Mutations in a minibinder against diaminohydroxyphosphoribosylamino-pyrimidine deaminase

The binder covered a largely helical surface of diaminohydroxyphosphoribosylamino-pyrimidine deaminase from Eurotiomycetidae, where two phenylalanines lay among acidic side chains. Every structure and every statement about binding here came from computation rather than experiment.

Target sequence: MQFHEFLHVIGPEVDDAEEEAFSLFSQQLPSHTLGFVDSRASTLDLTIHGRDFVIRQSPTILSSTRSGGTTGAVVWKITPLIAEWLSSKQNIFWTSSVLNPDSTIVELGCGISGLIAMTLAPSVSHYIVTDQEYVHRLLKENLESNSRATGTGTGKTSTTTSRHHNHHNGRRSRKQTHFSSGCQPDDPMANIIFTTLDWEFDSPSTLKQVLDIRVQGAESHPSSGSQHNATSGKKGEEPREMEGAAKGDPGFDLLLACDCIYNDALIEPFVQTCADICRLRPGFIPPSSPSPEGEGEGMGTCVQESSSFAADRRNPTVCVIAQQLRAPDVFESWLQAALEEFWVWRVCDEVAGKELEGGSGYVVHVLVLRG

Starting binder, 63 residues: MEELREIAEFLREMLQEIIEYMEEHPDLSSDERKAARRIFRFLAKKLWEVEEKIEEIEREEEE

The predicted pose of the binder on its target:
């Protein structure tokens, strides 16, 4: 499927923030089914595509008054919905190959759960999760305890997990859970990497470089002659050679932000961070809409005249913004800022499905950087 | 609490009236549409604030 065809199927284009806000907020929205999964629980049991997760969260951190907010300390109801929706292989993101096994994903404001990352990472090349430092410990614990390769997966059925990962005594336990995978060949979580990203102060231009460090530099030494005694002959593939930034691709296939828009003071930094990440790849030039003559040479191209690199053309980064509809003025301000940098589509009901369709109180937009 | 719920119901009513007015008058000028949408946005924000306060009180009563 061509990239412009993917955008056609995803839903209607949005070009006016006031009209979009009016359309969305004029719906009858549920008032009591949104928000947190359970803000007072220290653990949550969640199931996504038949896979069980036990997520530890921190009601205590949620109630703190830290600068920059702490809403990522507990799981929001939208998070498991997005995890289920975006990880479904029948989703247009997969059937169009926008997401594929070679994809690299970056998530902004991932929170403590890692739930979306854990459901997507087995199906992509690399997944970078970003947030503030305060989420790091719990996120690491959740990634480690829910790893399929640890053998503790069946432990969830035994509920032996009355042991909370509260190791906050200022002193490390000698029985420290090891943050590198203890499970060699079948650890699907080995490709999830956390890094901090402050929307106001950090530049995301080198964000993808964490993959070189965390992945053992495999991508920087493709000719290392790695002996591929992996379980399948497919593991015989050498990591790709890194000639500069990711073999000429410093960017990402997908940028995901789930429920990041709630503080009007952070709207501009957030939009700018999204734009800076997406700017690591070429922007999108739409084909002439209903242009009658010439199909544009099979154009609909993601790449303008910069196609002087005819051999290595890549699609623009697809930026997915999922959110609960909250304060309409904050939403409109975000969308006004976003429309300056991005083409915007709203994900239609047929693509979103029942849990995310119109009237649900949630909305998903697809953003693509302007050319 | 009951007063907050009454305010929320009134705001929902006003929002619905604005929606119906715009549907019944497709001939509104561009400026008139923008004005109506801005009034809608203001009232919808107030409804959101009232609903958030109701939820906060209900959450505290469960604690």

From the binder's first helix, I19 and M22 rested on target F22. Its second helix placed F40 against target F22, F25 and S26, and W48 against target R326 and A327. On that same helix, binder R37, R38, R41 and K45 formed salt bridges with target E19, E18, E332 and D329, respectively. Each design was made by mutating the current lead, initially this starting binder.

(1) F40->Y/W48->L changed two aromatic residues, which had touched the target's phenylalanine patch and its R326 and A327, respectively. With these mutations, the binder's predicted hold loosened sharply. No reliable bound structure emerged. The added hydroxyl may have crowded the patch, or leucine may have been too small to replace tryptophan, but the effects could not be separated.

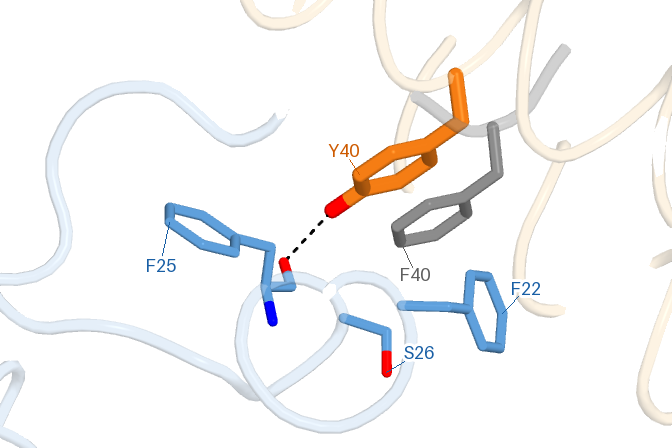
F40->Y beside target F22, F25 and S26, with the old side chain gray, the new one orange and target residues blue. Here and below, any dashes link polar atoms that lie close in one sampled model; the text goes by what most predictions agree on, which may be fewer bonds.

(2) E62->N replaced a glutamate near the binder's C-terminus that had no lasting contact with the target. With asparagine present, the modelled hold stayed about the same. The new side chain also found no partner, suggesting that this charge mattered little.

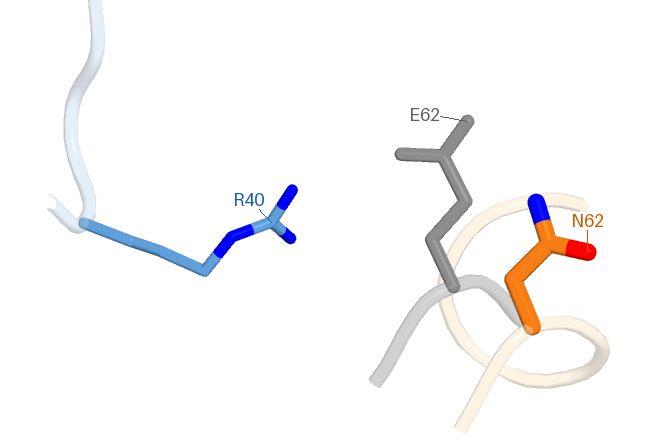
E62->N, shown with target R40.

(3) R38->N altered the second-helix arginine paired with target E18. Grafting it onto the current lead loosened the computed grip. Asparagine made no stable contact, probably because a short, neutral side chain could neither reach nor attract the carboxylate.

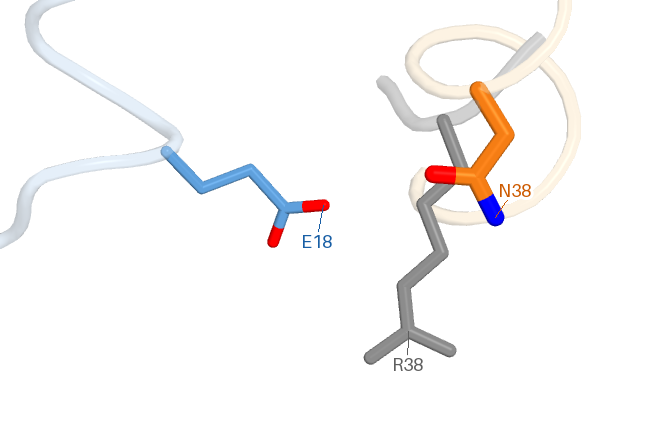
R38->N, shown with target E18.

(4) R37->W/F40->I changed two residues resting on target F22, the first also bridging to target E19 and the second touching target F25 and S26. The pair appeared to leave predicted affinity far lower. The binder could not be placed with confidence. Possible causes included lost charge and added bulk at position 37, or a branched side chain replacing the flat ring at 40.

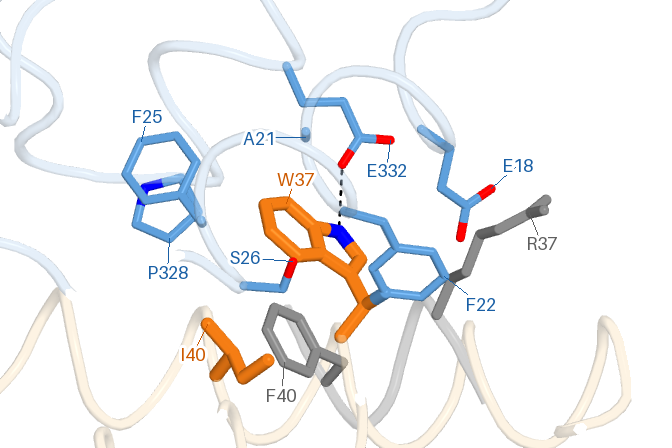
R37->W/F40->I, shown with target E18, A21, F22, F25, S26, P328 and E332.

(5) K45->Y/E58->A replaced a lysine that lay against target P328 and paired with target D329, along with a glutamate lacking steady contacts. With both mutations, the predicted hold loosened. Tyrosine lay against target A327, P328 and D329, while the alanine remained unengaged. The extra packing may not have repaid the lost salt bridge, although an effect at position 58 could not be excluded.

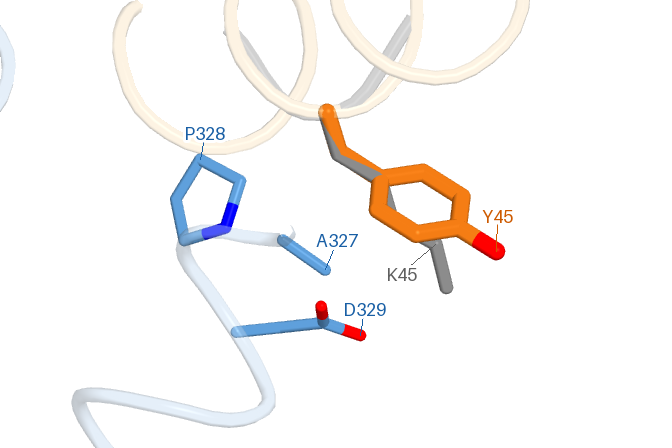
K45->Y, shown with target A327, P328 and D329.

(6) E51->Q neutralized a second-helix glutamate with no persistent target partner. With glutamine in place, the computed hold was essentially maintained. This similarly sized residue also stayed free of the target, which probably explained the tolerance.

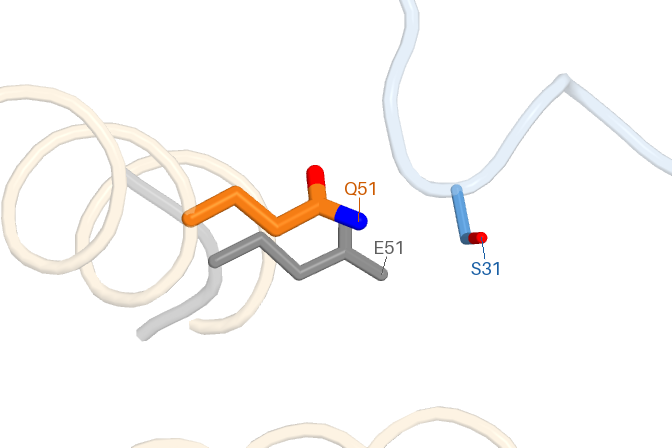
E51->Q, shown with target S31.

(7) R37->H/R41->V removed the arginines that bridged to target E19 and E332. Grafting the pair onto the current lead left its predicted grip about unchanged. Histidine touched target E18, E19 and F22, and valine met target P328. Binder A44 also reached target P328, and binder E55 reached target H32. This new packing may have offset the missing salt bridges.

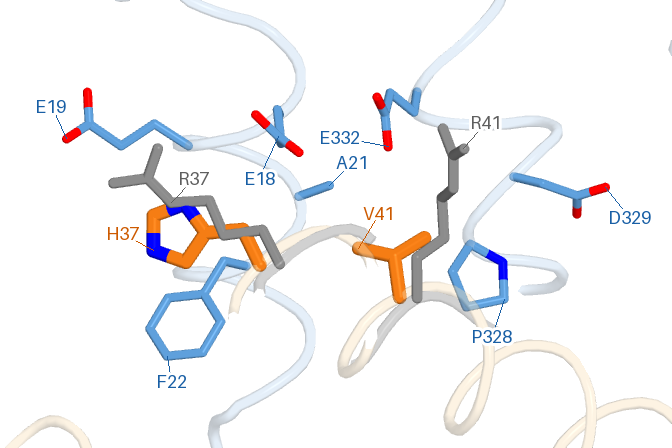
R37->H/R41->V, shown with target E18, E19, A21, F22, P328, D329 and E332.

(8) W48->M/E55->Q replaced the tryptophan covering target R326 and A327, and a glutamate with no steady contact in the current lead. Modelled affinity came out lower. Methionine touched target F25 and R326 but not A327, glutamine hydrogen-bonded to the backbone of target S31, and binder R41 reached target P328. These gains may have been too small to make up for the broad indole ring.

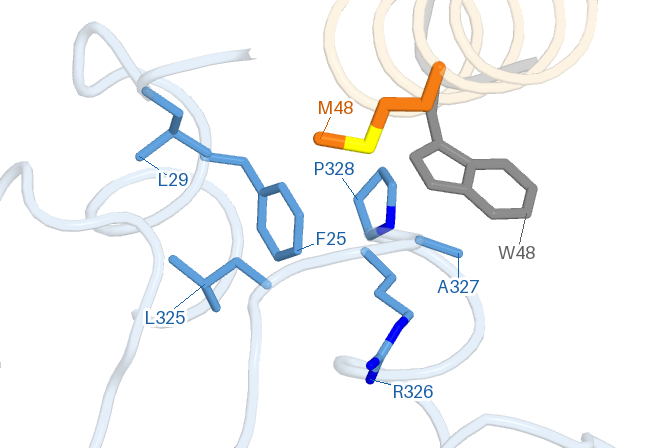
W48->M, shown with target F25, L29, L325, R326, A327 and P328.

(9) F40->H/K45->L changed the ring on the target's phenylalanine patch and the lysine paired with target D329. With these mutations, the predicted hold was much the same. Histidine kept the ring's contacts and added a hydrogen bond to target S26. Leucine lay against target A327, P328 and D329, and binder R41 reached target P328. Together these contacts plausibly balanced the lost salt bridge.

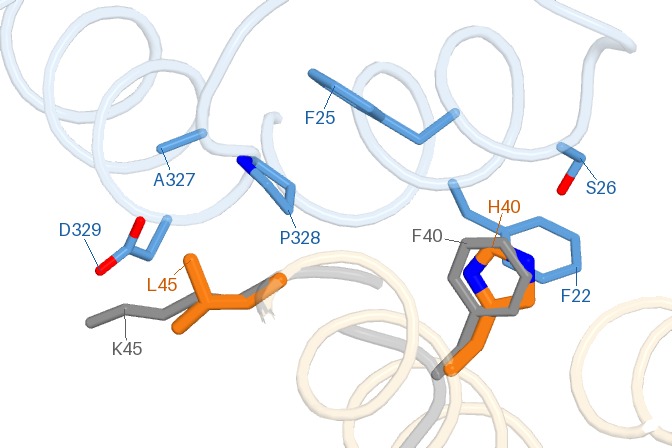
F40->H/K45->L, shown with target F22, F25, S26, A327, P328 and D329.

(10) F40->M/E55->N replaced the ring against target F22, F25 and S26, together with an unengaged glutamate. When both were present, the computed hold weakened greatly. No dependable binding arrangement was found, so contacts offered no explanation. Flexible methionine may have substituted poorly for a flat ring, though asparagine could also have destabilized the helix.

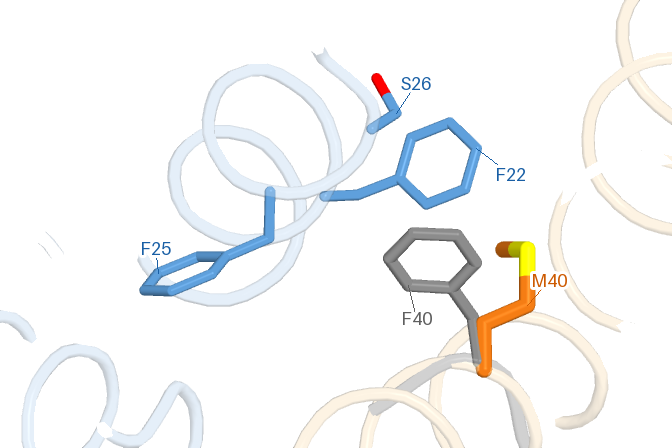
F40->M laid onto the earlier design's pose, shown with target F22, F25 and S26.

(11) F40->H/R59->Y changed the same ring and an arginine, late in the second helix, that had no regular target contact. Grafting them onto the current lead improved its predicted grip, and this design replaced the starting binder as the current lead. Histidine retained the patch contacts, and binder R41 again reached target P328. Tyrosine rested against target R40 and made a backbone hydrogen bond with it. Because design 9 had carried the histidine without a net gain, this new loop contact was the likelier cause, although neither mutation was tested alone.

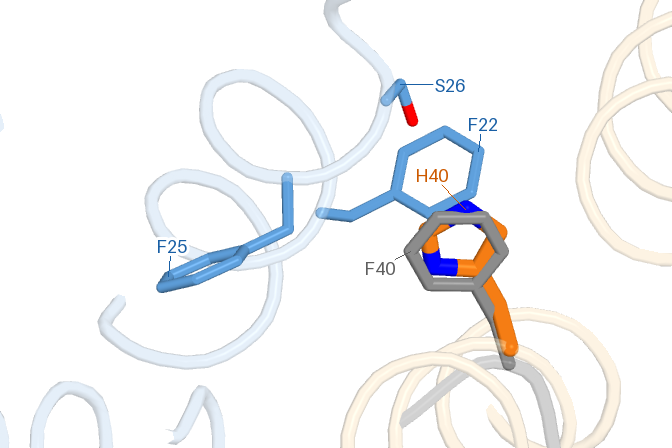
F40->H, shown with target F22, F25 and S26.

(12) R37->M replaced an arginine that, in the current lead, still touched target E19 and F22 but no longer formed a salt bridge. The mutation appeared to leave predicted affinity higher, and it was carried forward. Methionine fitted against target E18, E19 and F22, while binder R33 paired with target E19. A flexible nonpolar chain probably suited the phenylalanine, with the charge supplied from one helical turn away.

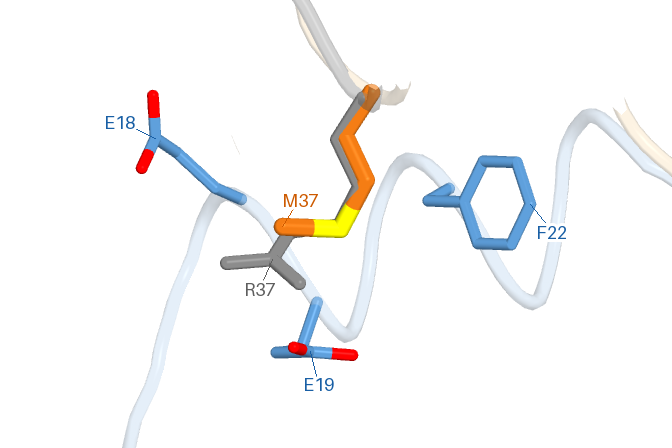
R37->M, shown with target E18, E19 and F22.

(13) I19->V shortened a first-helix residue lying against target F22 and S26. With valine, the modelled hold was about unchanged, and the mutation was not kept. Valine touched the same residues, so the missing carbon seemed dispensable. A salt bridge also appeared between binder E62 and target R40, without evident net benefit.

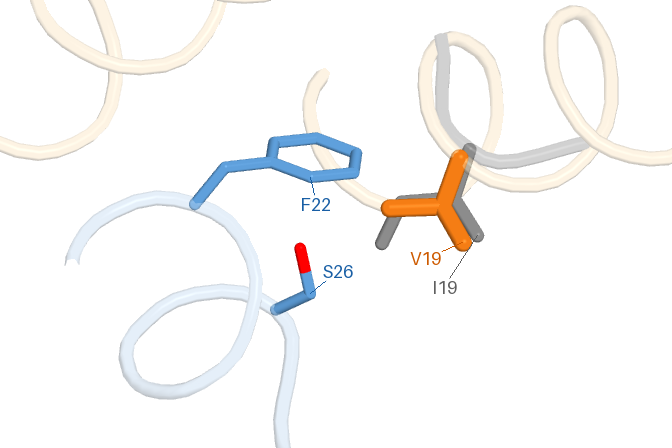
I19->V, shown with target F22 and S26.

(14) R38->G/R41->P replaced the arginines paired with target E18 and E332, the latter arginine also touching target P328 and D329. With both in place, the predicted hold loosened severely, and the current lead stood. The model gave no trustworthy complex. Besides removing both charges, the mutations probably disrupted the second helix, since glycine adds flexibility and proline lacks a backbone hydrogen-bond donor.

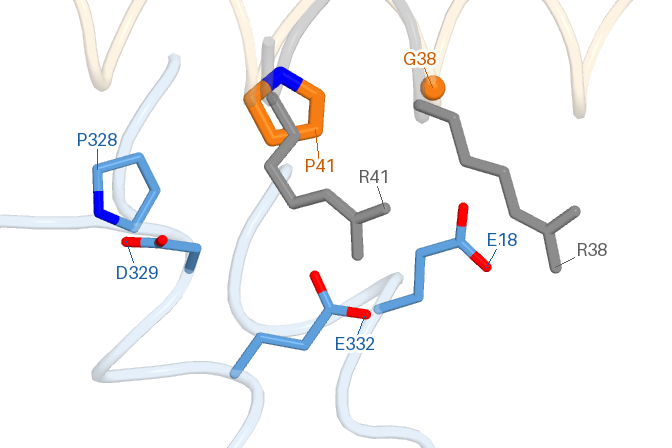
R38->G/R41->P, shown with target E18, P328, D329 and E332.

(15) K34->R/E55->D changed a lysine that only grazed target E18 and a glutamate that by then rested on target H32. Grafting the pair onto the current lead improved its computed grip, and both were kept. Arginine formed salt bridges with target D16 and E18, while aspartate settled against target T33 and L34. The broad guanidinium group may have spanned the two acids, and the shorter aspartate may have fitted the loop better, but their shares were not resolved.

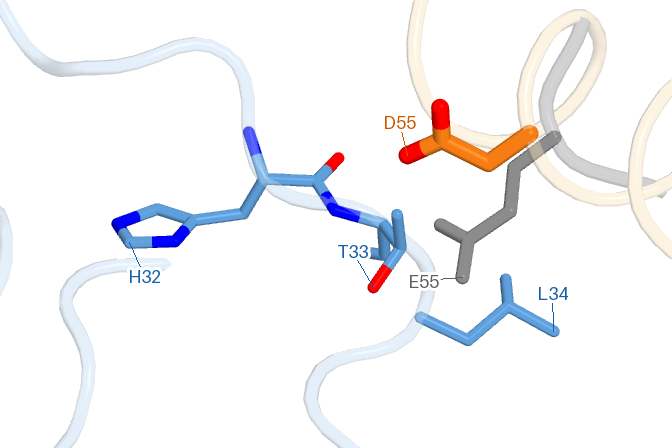
E55->D, shown with target H32, T33 and L34.

Design 15 was the best overall. It carried K34->R/R37->M/F40->H/E55->D/R59->Y and was predicted to bind far better than the starting binder, with a confidently modelled interface.

Final binder: MEELREIAEFLREMLQEIIEYMEEHPDLSSDERRAAMRIHRFLAKKLWEVEEKIDEIEYEEEE

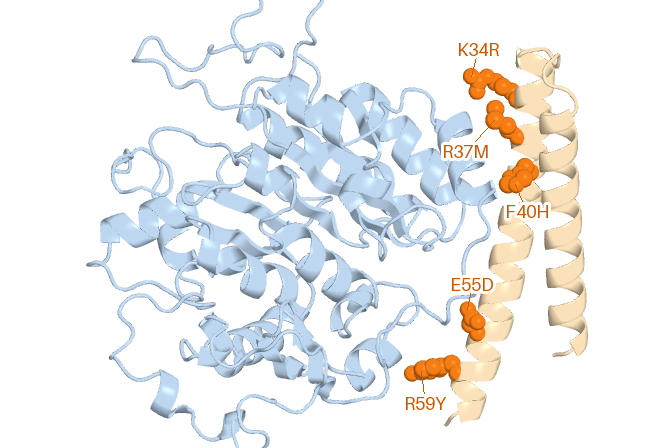
The final complex, with the target pale blue, the binder pale orange and side chains that differ from the start as orange spheres.

The predictions favored nonpolar packing around target F22, supplied by binder M22, M37 and either isoleucine or valine at 19, beside a compact ring, histidine or phenylalanine, at 40. Around this core they favored positive side chains: binder R33, R34 and R38 facing target D16, E18 and E19, and binder R41 and K45 facing target E332 and D329. Binder W48 covered target R326 and A327, and both designs that replaced it fared worse. The final interface also extended onto target loops, with binder D55 on target T33 and L34, binder Y59 packing on target L34 and R40 and hydrogen-bonding to target S39 and R40, and binder E63 paired with target R40.

The predictions argued against giving up the salt bridge at binder position 38, while losses of charge at 41 or 45 were tolerated only alongside new contacts. They also disfavored tyrosine, isoleucine or methionine at 40, and glycine or proline within the binding helix, although each of these was tested only together with another mutation.